The target is the EthD domain-containing protein from Auriculariales sp. MPI-PUGE-AT-0066.

Target, numbered straight along the chain shown: MPHVAYFVYPNTPGARFDIEYYNTTHFQLLESHWKHLGLESWSVTSFAGDASAPYVAMGTIVWKDEQSAKIAMTPENGFDKILGDIPNYTDIKPIAFAGPQTARSA

Starting design, a nanobody numbered the same way: QVQLVESGGGLVQAGGSLRLSCAASGFTSDFYNMYWYRQAPGKEREWVAAIDFLLGRTEYADSVKGRFTISRDNAKNTVYLQMNSLKPEDTAVYYCYVYYRGEYWGQGTQVTVSA

The predicted pose of the binder on its target:
């Protein structure tokens, strides 16, 4: 069963969020560590066009299963380096959560 | 500059308990995981426990599962290791560790478990 993690960045007025760095450099770093560890897909959604939205952006990461996600999110597989890259695009602390993807359309 | 300071080590009889603390300072954010490692005389340093900052997940080496509990107080930037049912094999210097744009190790705290 696919395992999905979400990283949402609260909409903090005046806070920096470099979406171009996030979309490209940050996720290239992530892929360089995780692409061979059951990573199936990722996506970024921007909410910057809606000043009333509770979040400015969201990253979504899909692994083949929960065990793949557990293995990827370890120091030997670059997790701490990926976390350390956050200040290069934002000072906003992300809120994270994850779970099994129990349904999806084709 | 980043500092990690361990405390709470000491001498304890087998079957006893100790609680280690690691105080972190000098970090510009709390976007980092925290770890405990240990090193017995003549052996390589080995991983013991981890707690991540995003999901609050805890992980343990098989040798300590069910006996050790890691926890974190983000307001105090402090991680704890509650060690129960201690065995002589747990005798080691215990280090806290963080990777945050580089590796940071505490100076270590000695735990000695007597038979």
């Amino acid at each position: 069963m696919p395992h999905v993690a979400y990283f949402v960045y609260p909409n903090t007025p005046g806070a920096r969020f470099d979406i171009e760095y996030y979309n490209t450099t940050h996720f290239q770093l992530l892929e360089s560590h995780w692409k061979h560890l059951g990573l199936e897909s990722w996506s970024v959604t921007s909410f910057a066009g809606d000043a009333s939205a509770p979040y400015v952006a969201m990253g979504t990461i899909v692994w083949k299963d929960e065990q793949s996600a557990k293995i990827a999110m370890t120091p030997e597989n670059g997790f701490d380096k990926i976390l350390g890259d956050i200040p290069n695009y934002t000072d906003i602390k992300p809120i994270a959560f994850a779970g099994p993807q129990t349904a999806r359309s084709a | 500059q980043v500092q990690l300071v361990e405390s709470g080590g000491g001498l304890v009889q087998a079957g006893g308990s100790l609680r280690l603390s690691c105080a972190a300072s000098g970090f510009t954010s709390d976007f980092y995981n925290m770890y405990w490692y240990r090193q017995a005389p003549g052996k390589e340093r080995e991983w013991v426990a981890a707690i991540d900052f995003l999901l609050g997940r805890t992980e343990y080496a098989d040798s300590v599962k069910g006996r050790f509990t890691i926890s974190r107080d983000n307001a105090k930037n402090t991680v704890y290791l509650q060690m129960n049912s201690l065995k002589p094999e747990d005798t080691a210097v215990y280090y806290c560790y963080v990777y945050y744009r580089g590796e940071y190790w505490g100076q270590g705290t000695q735990v000695t478990v007597s038979a």

The structures and the effects on binding described here are all computed, not measured, and any of them could be wrong.

What happens to the starting design if the arginine at position 101, in CDR3, becomes a lysine: R101K?

Result: predicted affinity stays about the same, so the best design so far is still the starting one. In its model, binder R101 hydrogen-bonds through its side chain to the backbone of target G84 and rests against target P87. K101 holds neither contact reliably, and binder F53 also loses its touch on target L83. Both side chains are long and positively charged, which may be why the exchange costs so little.

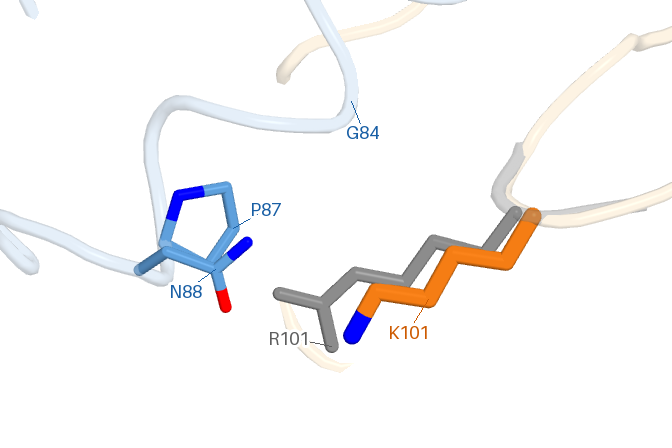
Close-up of R101K, with the old side chain in gray, the new one in orange and the target's G84, P87 and N88 in blue. Here and below, any dashes link polar atoms that lie close in one sampled model; the text goes by what most predictions agree on, which may be fewer bonds.

Next, two substitutions together: N33M in CDR1, trading a polar amide for a greasy, flexible side chain, and R57K in CDR2. How does N33M/R57K compare?

Result: there is no real change in predicted affinity, and the starting design remains the best design so far. Binder N33 has only slight contact with target F79, D80 and L83, while M33 sits firmly against all three. At the other site, R57 loses its hydrogen bond to the backbone of target M73, and K57 finds no lasting partner. The whole pose also shifts, with binder Y32 gaining L83 and I86 as F31 gives up I86 and K93. A gain at 33 may be offset by a loss at 57, but this pair cannot separate them.

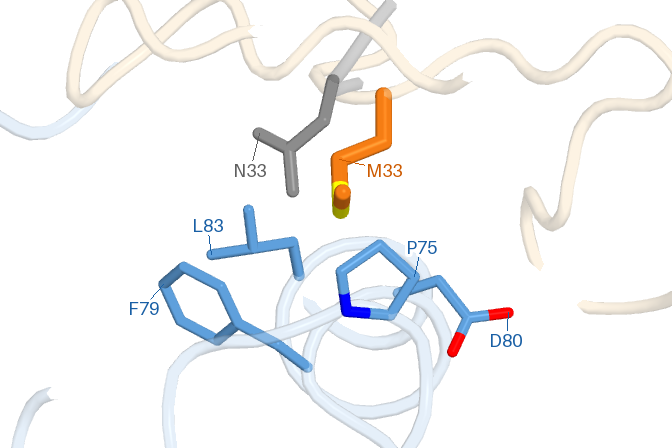
Close-up of N33M, with the target's P75, F79, D80 and L83.

What if Y35 in CDR1 loses its hydroxyl and L55 in CDR2 is cut back to a methyl group, giving Y35F/L55A?

Result: predicted affinity decreases, and the variant is set aside. In the starting design, binder Y35 lies against target P75 and hydrogen-bonds to D80, while L55 fills a greasy patch made by M73, A96 and F97. The model of the variant is too uncertain to say what replaces these contacts. Lost leucine bulk or the lost hydroxyl could each be involved, and nothing here tells them apart.

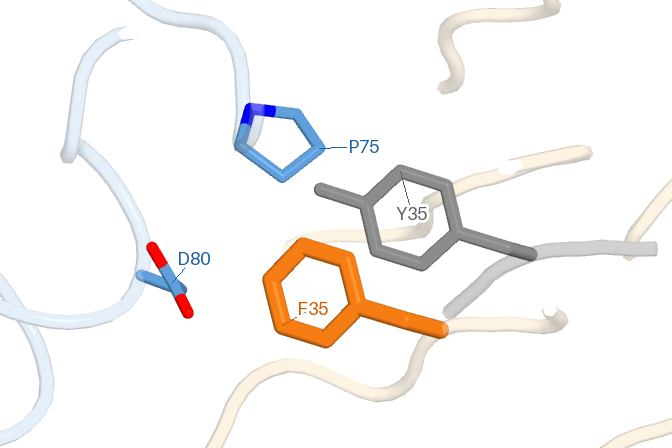
Close-up of Y35F, with the target's P75 and D80.

N33M and R101K have each been seen already, but not together. What does N33M/R101K do to the starting design?

Result: predicted affinity increases, and both substitutions are carried forward in a new best design so far. M33 now lies against target F79 and L83, where N33 made only slight contact. K101 touches target P87 and N88, and the binder's backbone at that position hydrogen-bonds with the backbone of G84. The pose shifts: binder Y32 picks up I86, K93 and P94, while F31 leaves I86 and K93, and Y35 loses its hydrogen bond to D80. Since R101K alone changed little, the methionine is the likelier source of the gain, its greasy side chain suiting F79 and L83 better than an amide does.

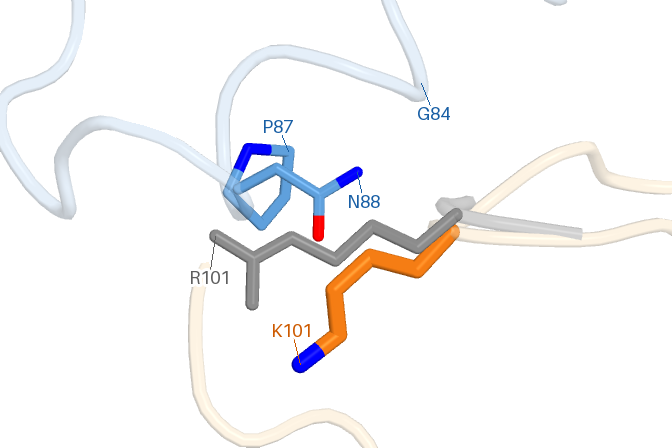
Close-up of R101K, with the old binder laid onto the new pose and the target's G84, P87 and N88.

How does the best design so far respond to L54Q, which puts a polar amide in place of a greasy leucine in CDR2?

Result: the variant does worse, with a decrease in predicted affinity. Binder L54 is surrounded by target F7, K93, P94 and A96, a mostly greasy setting. Where Q54 would settle cannot be read with confidence. The likely problem is polarity, because burying an amide among such neighbors carries a cost that leucine avoids.

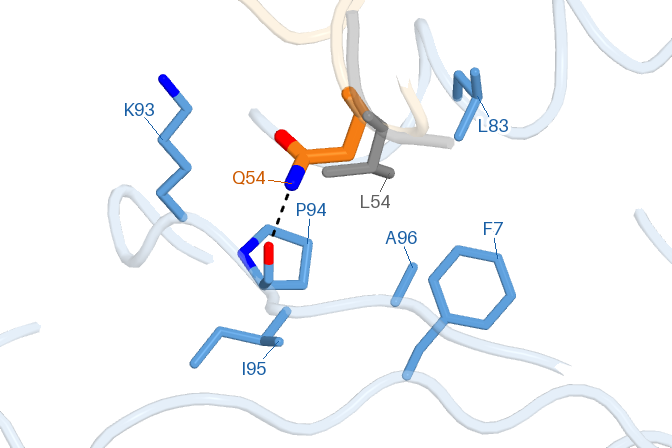
Close-up of L54Q, with the target's F7, L83, K93, P94, I95 and A96.

Near the end of CDR2, what follows if a small, negatively charged side chain gives way to a large aromatic one, E59W?

Result: an increase in predicted affinity makes this the best design so far, and W59 is kept. Binder E59 only grazes target T74, whereas W59 lies against both T74 and P75. Nearby, Y35 now hydrogen-bonds to the side chain of D80 rather than its backbone, W47 lets go of P75, and Y97 loses a hydrogen bond to D80. Broad aromatic surface against a proline is a favorable match, and this probably outweighs the small losses.

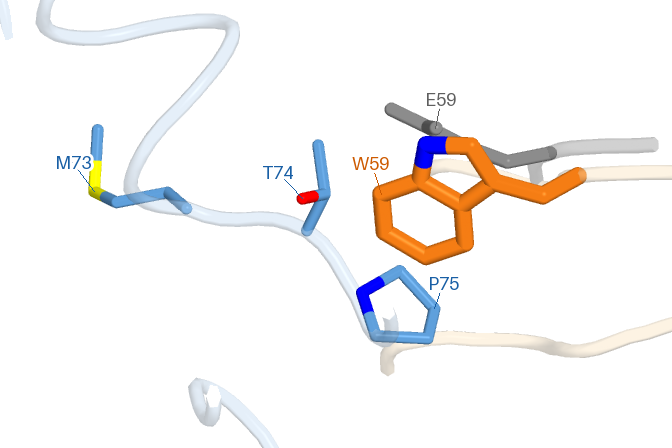
Close-up of E59W, with the target's M73, T74 and P75.

D52, also in CDR2, is charged. Does replacing it with a greasy leucine, D52L, change the picture?

Result: predicted affinity decreases, so D52 stays. The local contacts alone would not suggest this, since D52 merely brushes target F79 and L83 while L52 sits well against both. Elsewhere, binder D30 gains a salt bridge with K93 and F31 reaches P94, but S29 loses D91 and Y32 loses L83 and I86. The loss of Y32's greasy contacts may count for more than the new ones, though the model does not settle it.

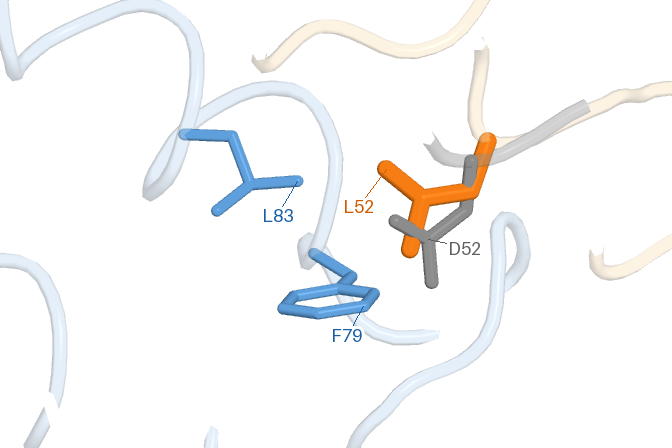
Close-up of D52L, with the target's F79 and L83.

What becomes of the design when L54 shrinks to alanine in CDR2 and Y97 in CDR3 turns into histidine, L54A/Y97H?

Result: here predicted affinity decreases sharply. L54 touches target L83, K93 and P94; A54 keeps only L83. Y97 has slight contact with D80 and K81, and H97 has none that lasts. A new salt bridge between binder D30 and target K93 does not rescue the variant. Lost greasy bulk at 54 is a plausible cause, but Y97H was never tried alone, so its share is unknown.

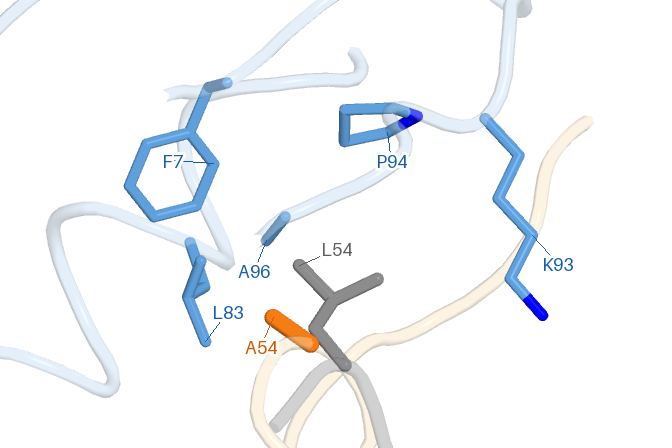
Close-up of L54A, with the target's F7, L83, K93, P94 and A96.

Suppose the methionine now at position 33 is returned to the original asparagine, M33N. What does the best design so far lose or gain?

Result: a large decrease in predicted affinity. In the best design so far, binder M33 contacts target P75, F79 and D80. The placement of N33 is too uncertain to describe. The outcome agrees with the earlier gain: an amide is probably a poor substitute for a greasy side chain beside F79 and P75.

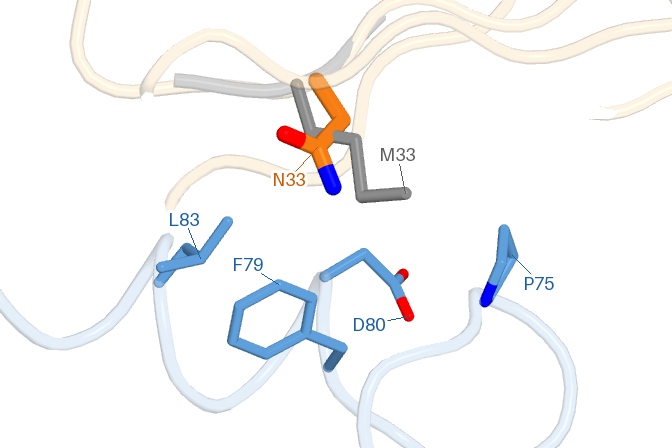
Close-up of M33N, with the target's P75, F79, D80 and L83.

Position 54 again, this time with a shorter amide than glutamine. How does L54N fare?

Result: predicted affinity decreases by a wide margin. The leucine's contacts with target L83, K93 and P94 are at stake, and the model gives no reliable position for N54. Asparagine is both smaller and more polar than leucine, and either difference could hurt in this greasy spot.

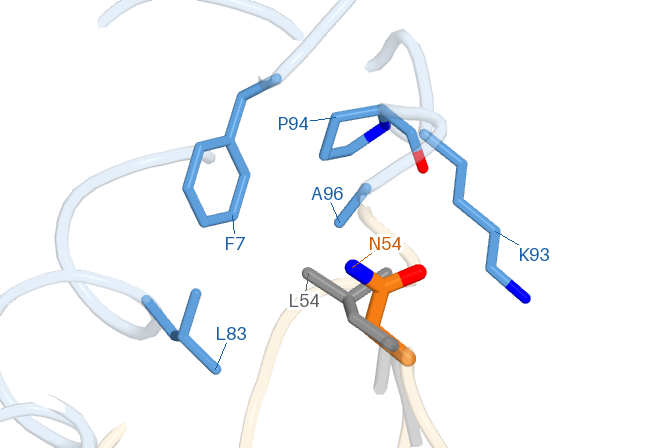
Close-up of L54N, laid onto the earlier design's pose, with the target's F7, L83, K93, P94 and A96.

Does the hydroxyl of Y32 in CDR1 matter? Y32F removes it and leaves the aromatic ring.

Result: predicted affinity holds steady, and the best design so far is unchanged. Tyrosine and phenylalanine touch the same four target residues: L83, I86, K93 and P94. The ring seems to do the work here, with the hydroxyl adding little.

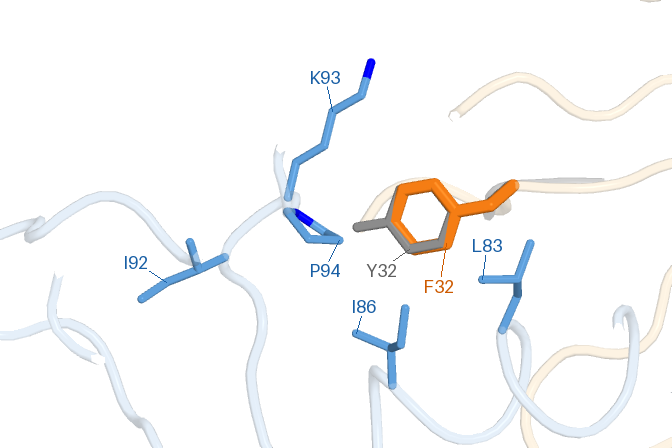
Close-up of Y32F, with the target's L83, I86, I92, K93 and P94.

Now Y32F is joined by a second substitution, Y99R in CDR3, which swaps an aromatic side chain for a positively charged one. What does Y32F/Y99R do?

Result: predicted affinity falls far below that of the best design so far. F32 keeps all of Y32's contacts. Y99 lies against target K81 and G84, whereas R99 touches D80 and K81 and forms a salt bridge with D80. Around it, S29 loses D91, M33 loses D80 and Y35 loses its hydrogen bond to D80, while Y97 gains one. As Y32F alone was neutral, Y99R is the likely culprit, perhaps because its positive charge sits close to that of K81.

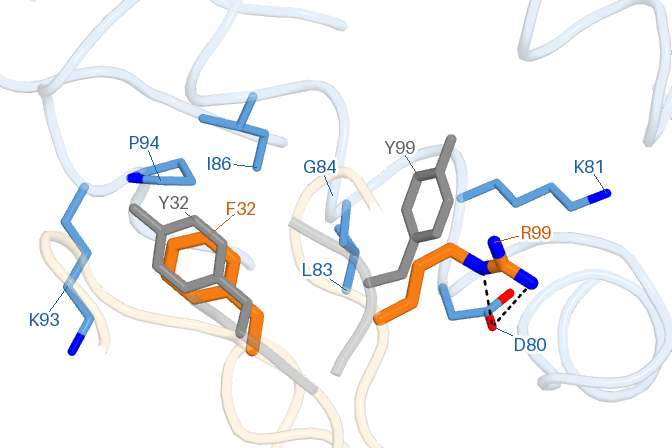
Close-up of Y32F and Y99R, with the target's D80, K81, L83, G84, I86, K93 and P94.

What if position 99 takes a lysine while D30 in CDR1 loses its side chain altogether, giving D30G/Y99K?

Result: predicted affinity decreases. D30 had only slight contact with target P87 and K93, and G30 has none that lasts. K99 still touches K81 but no longer G84. W59 gains F79, while L55 loses F79 and K101 loses N88. Placing like charges together at K99 and K81 is one likely cost, but the two substitutions are not separated.

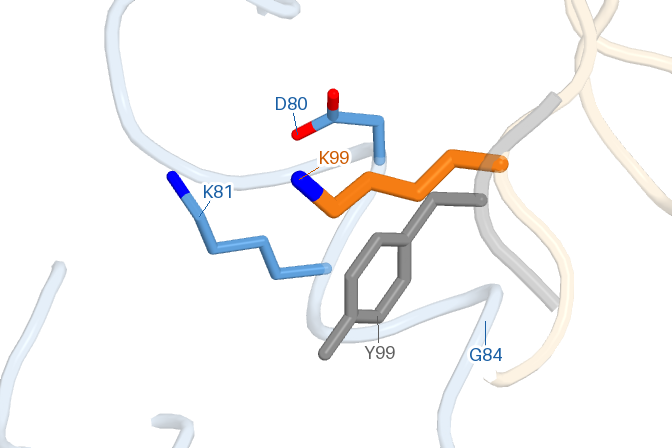
Close-up of Y99K, with the target's D80, K81 and G84.

Two CDR3 positions change next, each to a small polar residue: Y99T/K101N. How does the pair do?

Result: the variant falls short of the best design so far, with a decrease in predicted affinity. T99 gives up target K81 and G84 for contact with D80, including a hydrogen bond to its backbone. N101 keeps the backbone pairing with G84 and hydrogen-bonds to N88, but loses P87. Binder S29 also loses D91. New hydrogen bonds may not repay the lost aromatic surface at 99, though either substitution could be responsible.

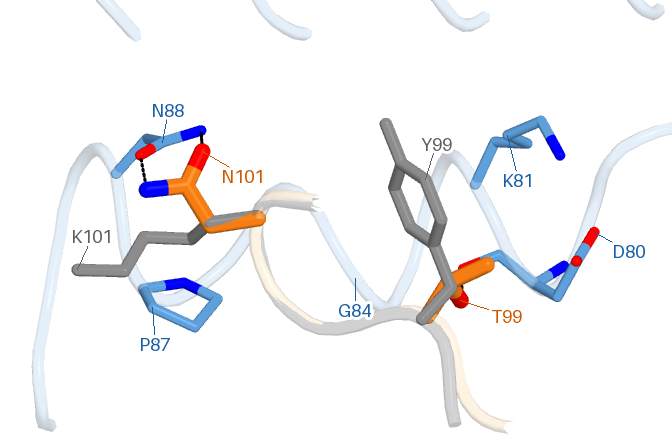
Close-up of K101N and Y99T, with the target's D80, K81, G84, P87 and N88.

And if asparagine returns to position 33 alongside G56D, which adds a negative charge in CDR2?

Result: M33N/G56D brings a steep decrease in predicted affinity. N33 only skims target D80 and L83, where M33 held P75, F79 and D80. Neither G56 nor D56 makes lasting contact with the target. F31 gains I86, P87 and D91, but Y32 loses L83 and I86, and S29 loses D91. M33N alone already did great harm, so the lost greasy contact at 33 is the probable main reason.

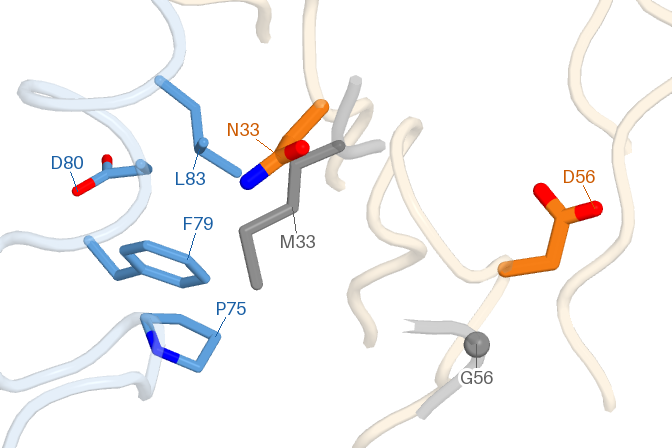
Close-up of M33N and G56D, with the target's P75, F79, D80 and L83.

Y35 in CDR1 combines a ring with a hydroxyl. What does the much smaller, greasy valine do in its place, Y35V?

Result: predicted affinity increases, and V35 joins the best design so far. This comes despite a loss of direct contact: Y35 lies against target P75 and hydrogen-bonds to D80, while V35 only lightly meets the two. Around it, A50 gains P75 and W59 gains F79, though R57 loses M73. The smaller side chain may leave room for its neighbors to come closer to the target.

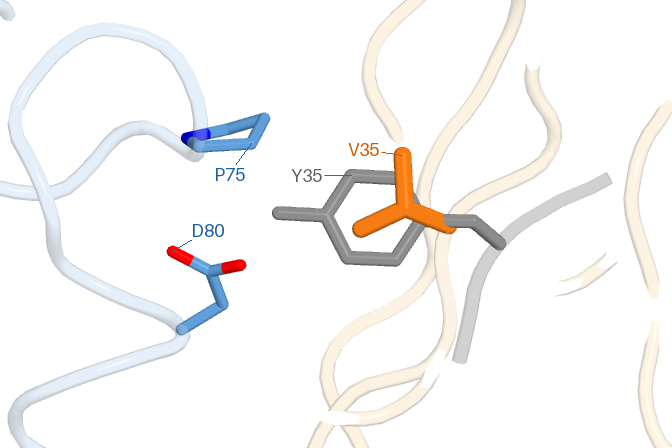
Close-up of Y35V, with the target's P75 and D80.

F31 in CDR1 has no lasting contact with the target in the best design so far. Does the more flexible methionine, F31M, serve better?

Result: predicted affinity decreases, and F31 stays. M31 reaches target I86, P87, D91, I92 and K93. D30 gains a salt bridge with K93, and F53 gains L83 and K93. Against that, S29 loses its hydrogen bond and contact with D91, and Y32 loses L83. On balance the contacts do not explain the decrease.

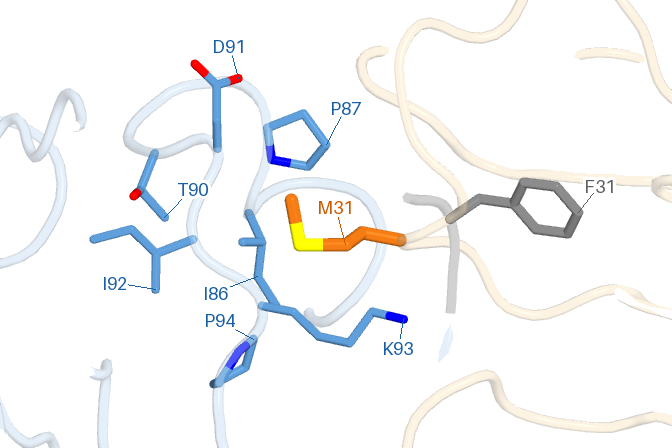
Close-up of F31M, with the target's I86, P87, T90, D91, I92, K93 and P94.

The best design overall therefore carries N33M, Y35V, E59W and R101K. Its predicted affinity is far higher than that of the starting design, and its modelled pose is held with moderate confidence.

Final design: QVQLVESGGGLVQAGGSLRLSCAASGFTSDFYMMVWYRQAPGKEREWVAAIDFLLGRTWYADSVKGRFTISRDNAKNTVYLQMNSLKPEDTAVYYCYVYYKGEYWGQGTQVTVSA

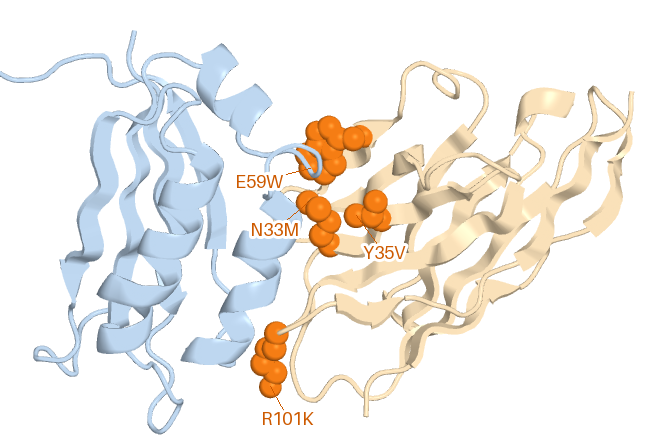
The whole final complex, with the target in pale blue, the binder in pale orange and the side chains that differ from the start as orange spheres.

What does this target want from a binder? The predictions favor greasy and aromatic side chains set against a surface built largely from F79, L83, P75, I86 and P94. Position 54 calls for leucine: glutamine and asparagine each lower predicted affinity, and so does alanine when paired with Y97H. Position 33 favors methionine over asparagine, beside F79, L83 and D80. Position 59 favors tryptophan over glutamate, against T74 and P75. Position 32 needs an aromatic ring, and tyrosine and phenylalanine serve equally well.

At position 35, valine beats tyrosine in the improved design, so more contact is not always better. The earlier setback with phenylalanine came together with L55A and remains unresolved. Position 99 is best left as tyrosine: arginine, lysine and threonine all appear in losing variants, though never alone, and positive charge near K81 looks especially risky. Position 101 tolerates arginine or lysine, near G84 and P87, while asparagine was tried only together with Y99T.

The predictions also advise against polar amides at 33 and 54, and against changing D52 to leucine or F31 to methionine, even though both add local contacts. Nor is a salt bridge from D30 to K93 a sign of success by itself, since it appears in several variants that lose. A new contact is worth having only if the rest of the interface stays in place.